The starting design is a 67-residue minibinder that lays two helices against its target, an RNA 2',3'-cyclic phosphodiesterase from Bacillales.

Target sequence: MSNLSHYFIAIPLNHALKDYFSIWQDSLKEQLPYKQWPHKEDLHITLKFLGPVEPNKLNDLINKLKGIEQLKEFELTVGTIGTFGNPLKPRVLWAGVEKTDELVVLHNQVEECAERVGFAKENREYRPHITLAKKWAEGRNNGSLAGIKNSYNDQRKLYVKEVVIYQIFPSKSPKYEIIQSYHLA

Starting design: MTPRERREDRLYAAFNEAVLAQMRAHRELVNAEVAAGRDTELVLAFDDVLHDIHDDLYEVLERALRQ

Folding the sequences together gives this model.
């Protein structure tokens, strides 16, 4: 079979944060017309989207990424509510992620390891976030987002100690499965 | 391989190439915005757009597989 599997590299959320943000998702579904609300087990912080990957290239990446295990564990803050896109119908609803120096170093290392294996390096500024909902359906934001941002301003700590490669199974829910884990020092 | 398995292989290959082509085009558009110093939705939601395009292309594949 020549079917390639699809992957991305991410920081997984712990169980407590998945439950916490799923409660946000459940309440916000009643208030906001997003078409898609990721399963709580699929909540994550993306480091790099890879797409379809040849098996040998995946093995090379898996080996190169071992170098990130020299980086120390670190803490960051997650929350509050934000959006990307047209303010009248924002494409993405997210929980914020503090861009600490340690997270920037981790992201740069992931990009560098992937580049050495032959993945294109991204030149954009990294904007870490946790996607809670996407694809605004019908209607316009008539002010409810402002109230939501004021009501969902709690923050939590995430202790970053693991980076994973997720395989994407689009027909499943949850659709992401860990195929490789890396533990920070 | 059966004729059905050969058709499925071609459809998956087309899906993989479509995802890769979209990733290349997306990167070129983002690079132009970055070079212009613009912090647009395309730049800010980079990873989300890649996930969305992947999902949308998979829906097309899934419909074709069911025929």
């Amino acid at each position: 079979m020549s079917n390639l599997s699809h992957y991305f590299i991410a920081i997984p959320l712990n169980h407590a944060l998945k439950d916490y943000f799923s409660i946000w998702q459940d309440s916000l579904k009643e208030q906001l017309p997003y078409k898609q609300w990721p399963h709580k087990e699929d909540l994550h912080i993306t480091l790099k989207f890879l797409g379809p990957v040849e098996p040998n290239k995946l093995n090379d990446l898996i080996n190169k990424l071992k170098g990130i295990e020299q980086l120390k564990e670190f803490e960051l803050t997650v929350g509050t509510i934000g959006t990307f896109g047209n303010p009248l119908k924002p494409r993405v609803l997210w929980a914020g992620v503090e861009k600490t120096d340690e997270l920037v170093v981790l992201h740069n290392q992931v990009e560098e390891c992937a580049e050495r294996v032959g993945f294109a390096k991204e030149n954009r500024e990294y904007r870490p976030h946790i996607t809670l909902a996407k694809k605004w359906a019908e209607g316009r934001n008539n002010g409810s987002l402002a109230g939501i941002k004021n009501s969902y301003n709690d923050q939590r700590k995430l202790y970053v100690k693991e980076v994973v490669i997720y395989q994407i199974f689009p027909s499943k829910s949850p659709k992401y499965e860990i195929i490789q884990s890396y533990h920070l020092a | 391989m059966t004729p059905r398995e050969r058709r499925e292989d071609r459809l998956y290959a087309a899906f993989n190439e479509a995802v890769l082509a979209q990733m290349r085009a997306h990167r070129e558009l983002v690079n132009a915005e970055v070079a212009a110093g613009r912090d647009t939705e395309l730049v800010l939601a980079f990873d989300d757009v890649l996930h969305d395009i992947h999902d949308d292309l998979y829906e097309v594949l899934e419909r074709a597989l069911r025929q």

The binder's first helix runs past the target's His6, Phe49 and Pro52. The second crosses strands bearing the target's Phe8 and Phe84 and presents aspartates to its Arg91, Lys134, Lys135 and Lys175. Every structure and binding effect described here is a computed prediction, not a measurement. Each mutant is compared with the parent sequence, meaning the best design up to that point.

## V49A

The binder's Val49, in the second helix, only grazes the target's Arg91. Shortening it to alanine is computed to be unfavorable, so valine stays. Ala49 actually sits more snugly against that arginine, but contacts with the target's Leu4, His6 and Gly85 are lost elsewhere. The cost may lie in those rearrangements, since the local contact does not explain it.

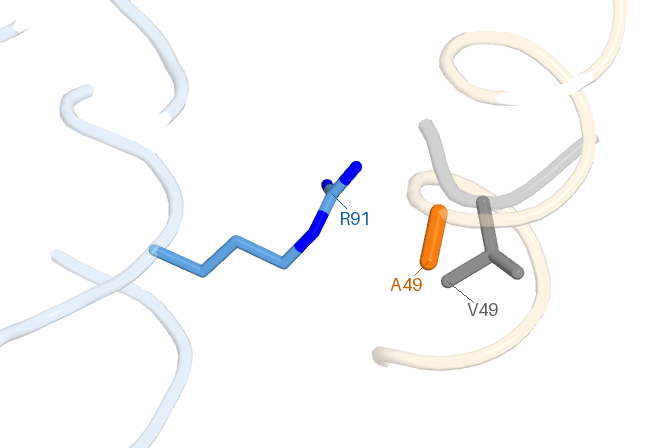
V49A beside the target's Arg91, with the old side chain in gray, the new one in orange and target residues in blue. The close-ups each come from a single predicted structure, whose polar contacts are dashed; the description keeps to bonds found in a majority of the models.

## L20Y, V34R and D55L

In the parent sequence, Leu20 rests on the target's Pro52, Val34 lies against its Arg124, and Asp55 forms a salt bridge with its Lys175. With all three mutated, computed binding goes down, and none is kept. Tyr20 and Arg34 hydrogen-bond to the target backbone, Leu55 trades the salt bridge for contact with the target's Ile168, and the binder shifts. Losing the charge pair may matter, but the mutations cannot be separated here.

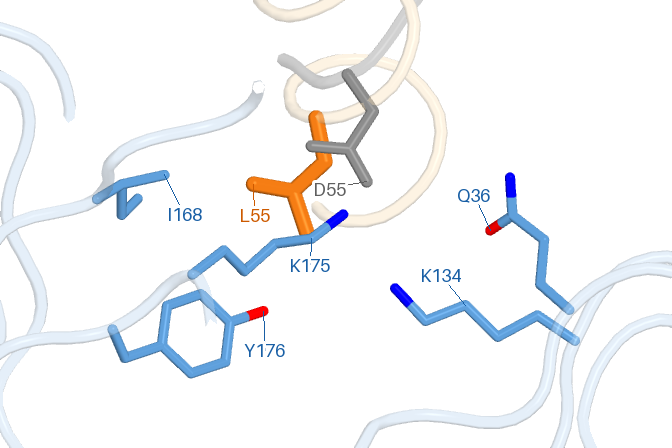
D55L, with the target's Lys134, Ile168, Lys175 and Tyr176.

## F46Y

Phe46, in the binder's second helix, lies against the target's Glu122 and Arg124. Adding a hydroxyl is predicted to be tolerated, with no clear gain, and the parent sequence stands. Tyr46 keeps both contacts and hydrogen-bonds to the glutamate, perhaps only repaying the cost of taking those groups away from water.

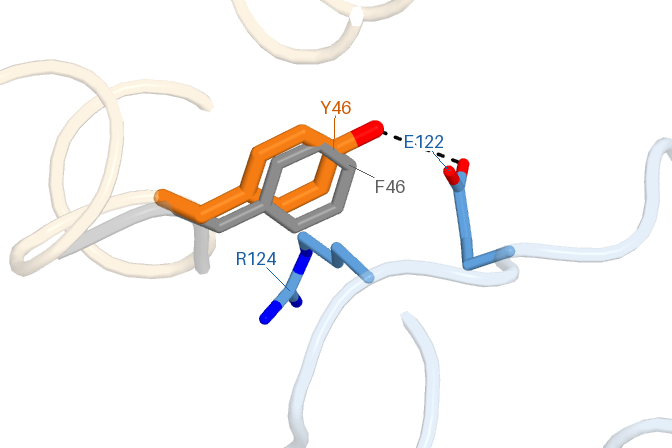
F46Y, with the target's Glu122 and Arg124.

## N16H

The binder's Asn16, in the first helix, touches the target's Leu4 and Pro52 and hydrogen-bonds to its His6. Histidine here is predicted to be advantageous, and N16H enters the parent sequence. His16 preserves those interactions and adds a hydrogen bond to the backbone of the target's Leu4. Its ring, which can both donate and accept, probably spans the two partners better than the amide does.

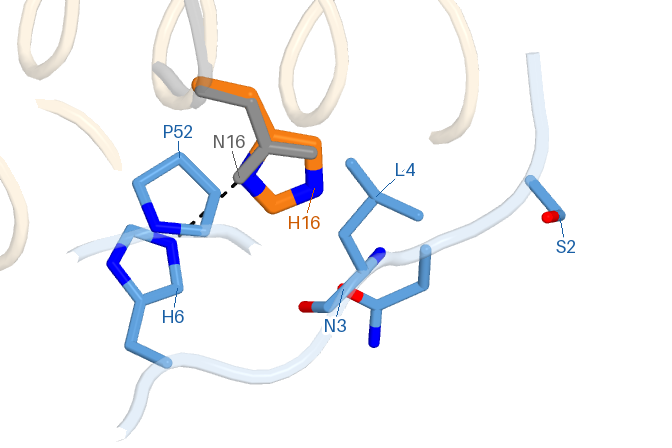
N16H, with the target's Leu4, His6 and Pro52.

## H51F

His51, in the binder's second helix, meets the target's Phe8 and Phe49 and hydrogen-bonds to its Tyr176. Computed binding goes up with phenylalanine, so H51F is carried forward. The hydrogen bond is gone, but Phe51 nestles among the target's Phe8, His44, Phe49 and Tyr176. This aromatic pocket seems to suit a nonpolar ring better than a smaller, polar one.

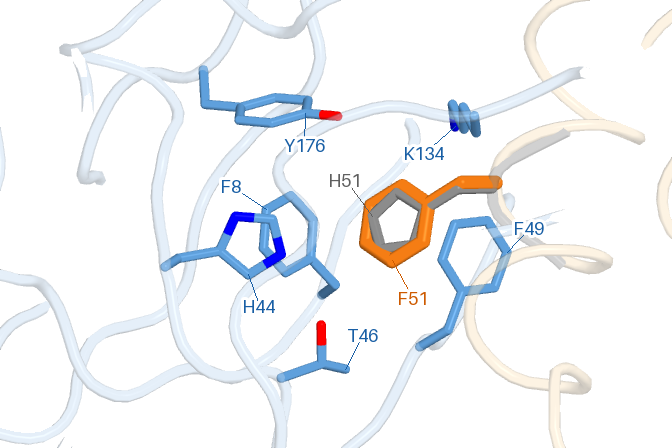
H51F among the target's Phe8, His44, Phe49 and Tyr176.

## M23E

From the first helix, the binder's Met23 reaches the target's Phe49 and Gly51. Replacing it with glutamate is predicted to be severely damaging, and methionine remains. Glu23 merely brushes the target's Leu50 and Pro52, and neighboring binder residues lose contacts with its His6. A carboxylate is likely a poor substitute for a flexible, greasy chain on this largely nonpolar patch.

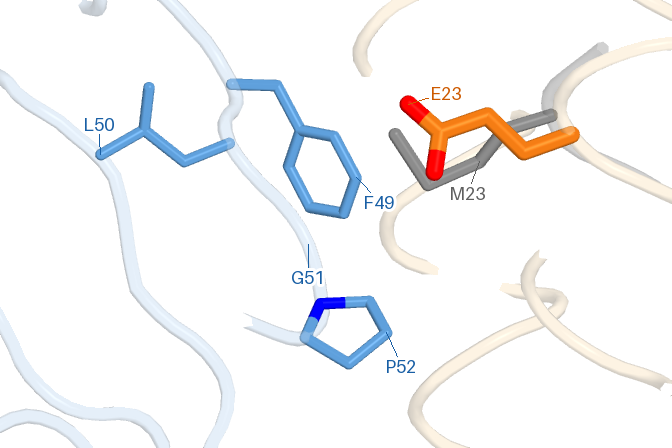
M23E, with the target's Phe49, Leu50, Gly51 and Pro52.

## V30Y

Further along that helix, the binder's Val30 leans on the target's Arg124. Tyrosine is computed to be strongly unfavorable and is not adopted. Tyr30 still touches the arginine and even hydrogen-bonds to the backbone of the target's Glu125, but the binder's Met23, Asn31 and Val34 all lose interactions. The bulky ring may unsettle its neighbors.

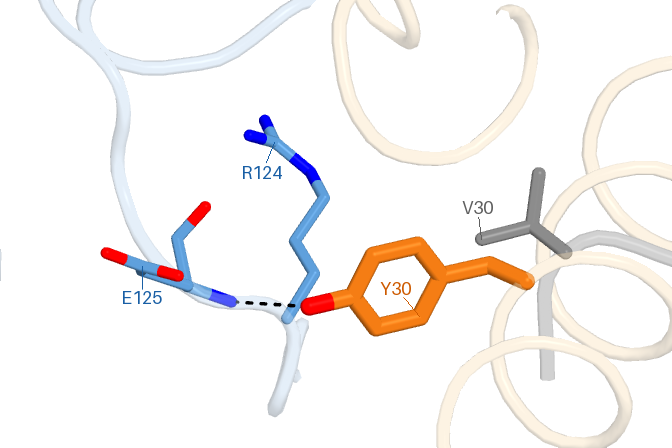
V30Y, with the target's Arg124 and Glu125.

## F51V

The binder's Phe51, surrounded by the target's Phe8, His44, Phe49 and Tyr176, now becomes valine. Computed binding goes down sharply, so phenylalanine is retained. Val51 reaches only the target's Phe49. Taken together, histidine, phenylalanine and valine suggest that being nonpolar is not enough: the side chain must also fill the pocket.

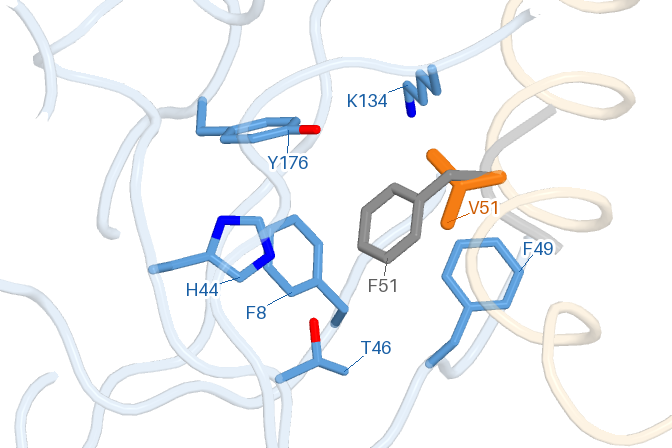
F51V among the target's Phe8, His44, Phe49 and Tyr176.

## D55Y

Asp55, in the binder's second helix, pairs with the target's Lys175. A tyrosine here is predicted to be highly damaging, and the parent sequence is unchanged. The mutant cannot be placed reliably on the target, so its contacts are unknown. Like the earlier leucine, tyrosine removes the negative charge, a plausible shared cause.

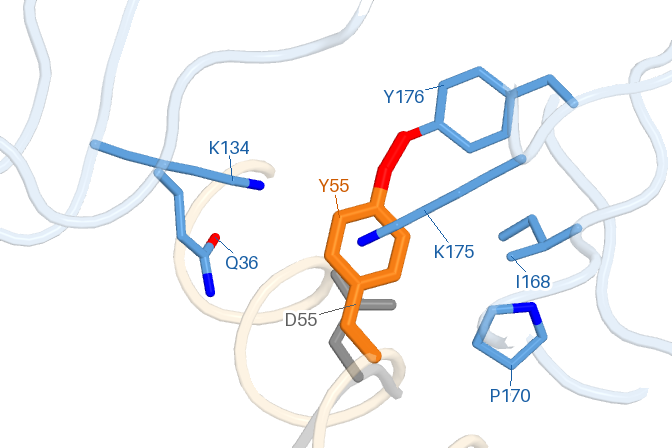
D55Y, with the target's Ile168, Pro170, Lys175 and Tyr176.

## D56G

Next door, the binder's Asp56 makes a salt bridge with the target's Lys135. Mutation to glycine is computed to be very unfavorable and is dropped. Gly56 has no lasting contact with the target, and the bridge from the binder's Glu41 to the target's Arg91 also disappears. Lost charge pairing probably contributes, and glycine may loosen the helix too.

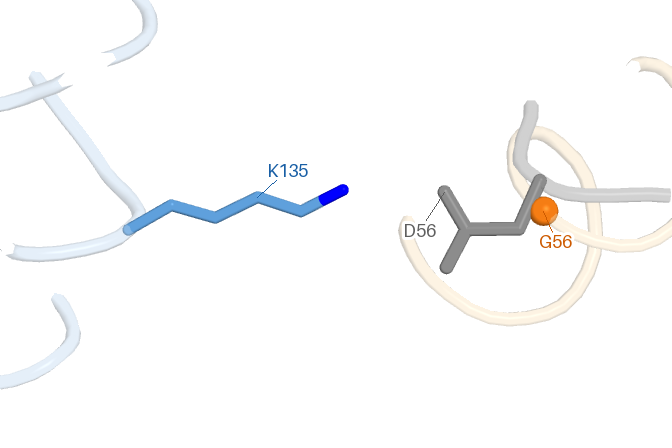
D56G beside the target's Lys135.

## D9G

Early in the first helix, the binder's Asp9 touches the target's Ser2. Computed binding holds about level with glycine, and the parent sequence keeps its aspartate. Gly9 gives up the contact, which suggests that this touch near the end of the target chain contributes little.

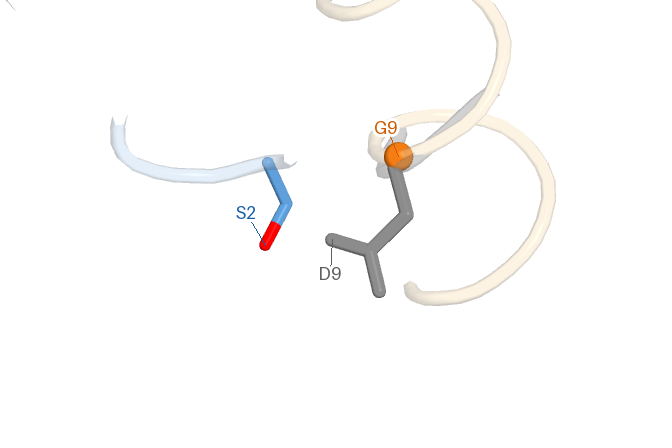
D9G beside the target's Ser2.

## L20Y

This mutant changes only the binder's Leu20, which rests on the target's Pro52. Tyrosine sends computed binding steeply down, so leucine stays. Tyr20 keeps the proline contact and hydrogen-bonds to its backbone, while the binder's Met23 loses touch with the target's Gly51. Crowding is possible, but the contacts do not account for so large a drop.

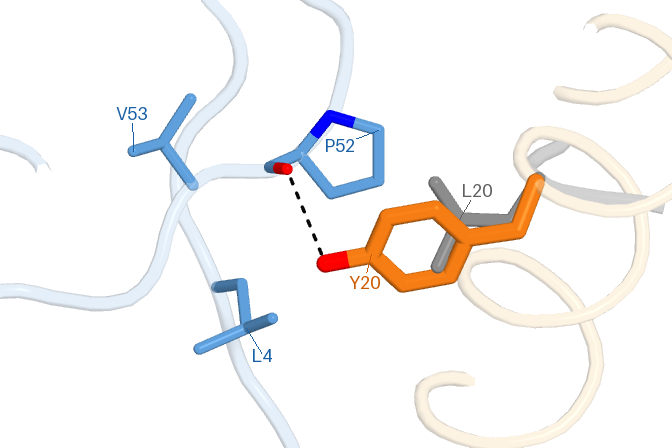
L20Y, with the target's Leu4, Pro52 and Val53.

## V19L, R27I and E41H

The binder's Val19 touches the target's His6 and Pro52, while the binder's Arg27 and Glu41 form salt bridges with the target's Glu122 and Arg91, respectively. The triple mutant is predicted to be badly damaging and is set aside. Leu19 keeps only the proline contact, Ile27 skims the target's Ala120, and His41 touches just its Gly85. The two lost bridges are likely culprits, though no mutation is isolated.

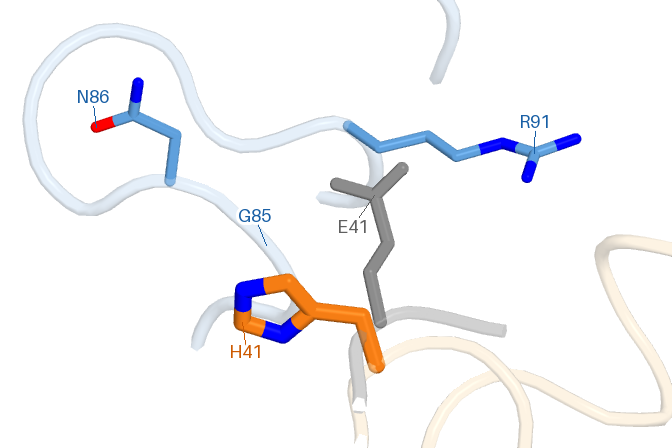
E41H, with the target's Gly85, Asn86 and Arg91.

## L29R, L44Q and F46Y

In the parent sequence, Leu29 of the first helix has no consistent target contact. In the second, Leu44 lies against the target's Phe84 and Arg127, and Phe46 against its Arg124. The combination is computed to be favorable, and all three mutations join the parent sequence.

Arg29 remains off the interface. Gln44 stays on the target's Phe84 and hydrogen-bonds to the backbone of its Gly85, while Tyr46 hydrogen-bonds to its Glu122. These bonds may help, but credit belongs to the set, particularly as F46Y alone was neutral in an earlier background.

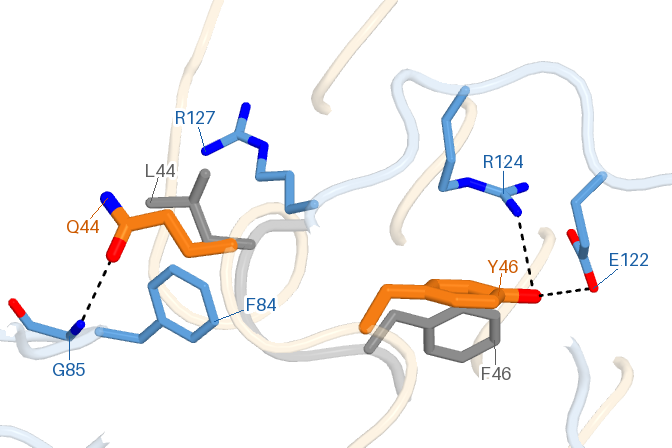
L44Q and F46Y, with the target's Phe84, Gly85, Glu122, Arg124 and Arg127.

## E41K

Early in the second helix, the binder's Glu41 touches the target's Gly85 and pairs with its Arg91. Reversing the charge is predicted to be severely damaging, and glutamate is kept. No trustworthy bound arrangement emerges, so repulsion between lysine and that arginine is only an inference. It does fit the histidine-containing triple mutant, which also lacks this salt bridge.

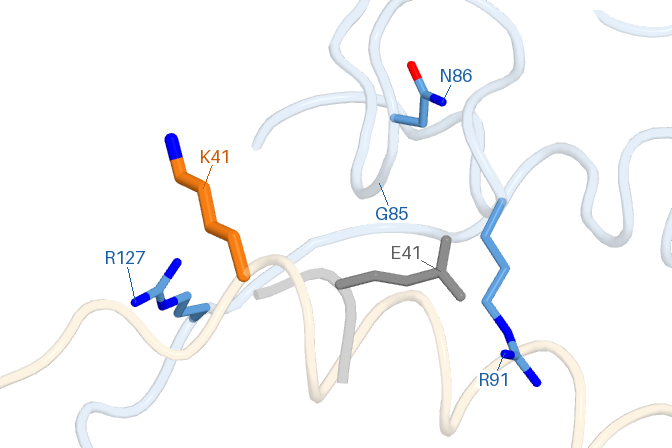
E41K laid onto the parent sequence's pose, with the target's Gly85, Asn86, Arg91 and Arg127.

## What the predictions favor

The best design carries N16H, L29R, L44Q, F46Y and H51F. Its predicted binding is far better than the starting design's, and its interface is modelled with confidence.

Final design: MTPRERREDRLYAAFHEAVLAQMRAHRERVNAEVAAGRDTELVQAYDDVLFDIHDDLYEVLERALRQ

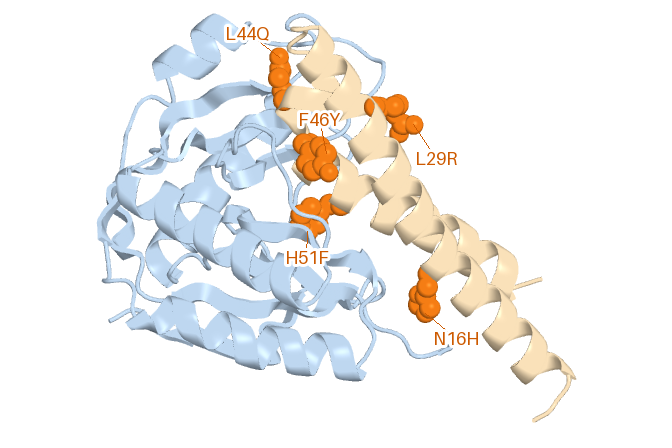
The whole final complex, with the target in pale blue, the binder in pale orange and side chains that differ from the start as orange spheres.

The predictions favor a large nonpolar ring at binder position 51, filling the target's aromatic pocket. On the first helix they favor histidine at 16 for hydrogen bonds to the target's Leu4 and His6, leucine at 20 against its Pro52, and methionine at 23 against its Phe49. Acidic side chains are preferred at binder positions 41, 55 and 56, facing the target's Arg91, Lys175 and Lys135. The binder's Gln44 and Tyr46 are supported only as a set with Arg29, and the case for keeping its Val19 and Arg27 also rests on a combined mutant.

The changes to avoid are removing or reversing those acidic charges, putting a carboxylate at binder position 23, shrinking 49 or 51, and introducing tyrosine at 20 or 30, where predicted binding falls despite a new hydrogen bond.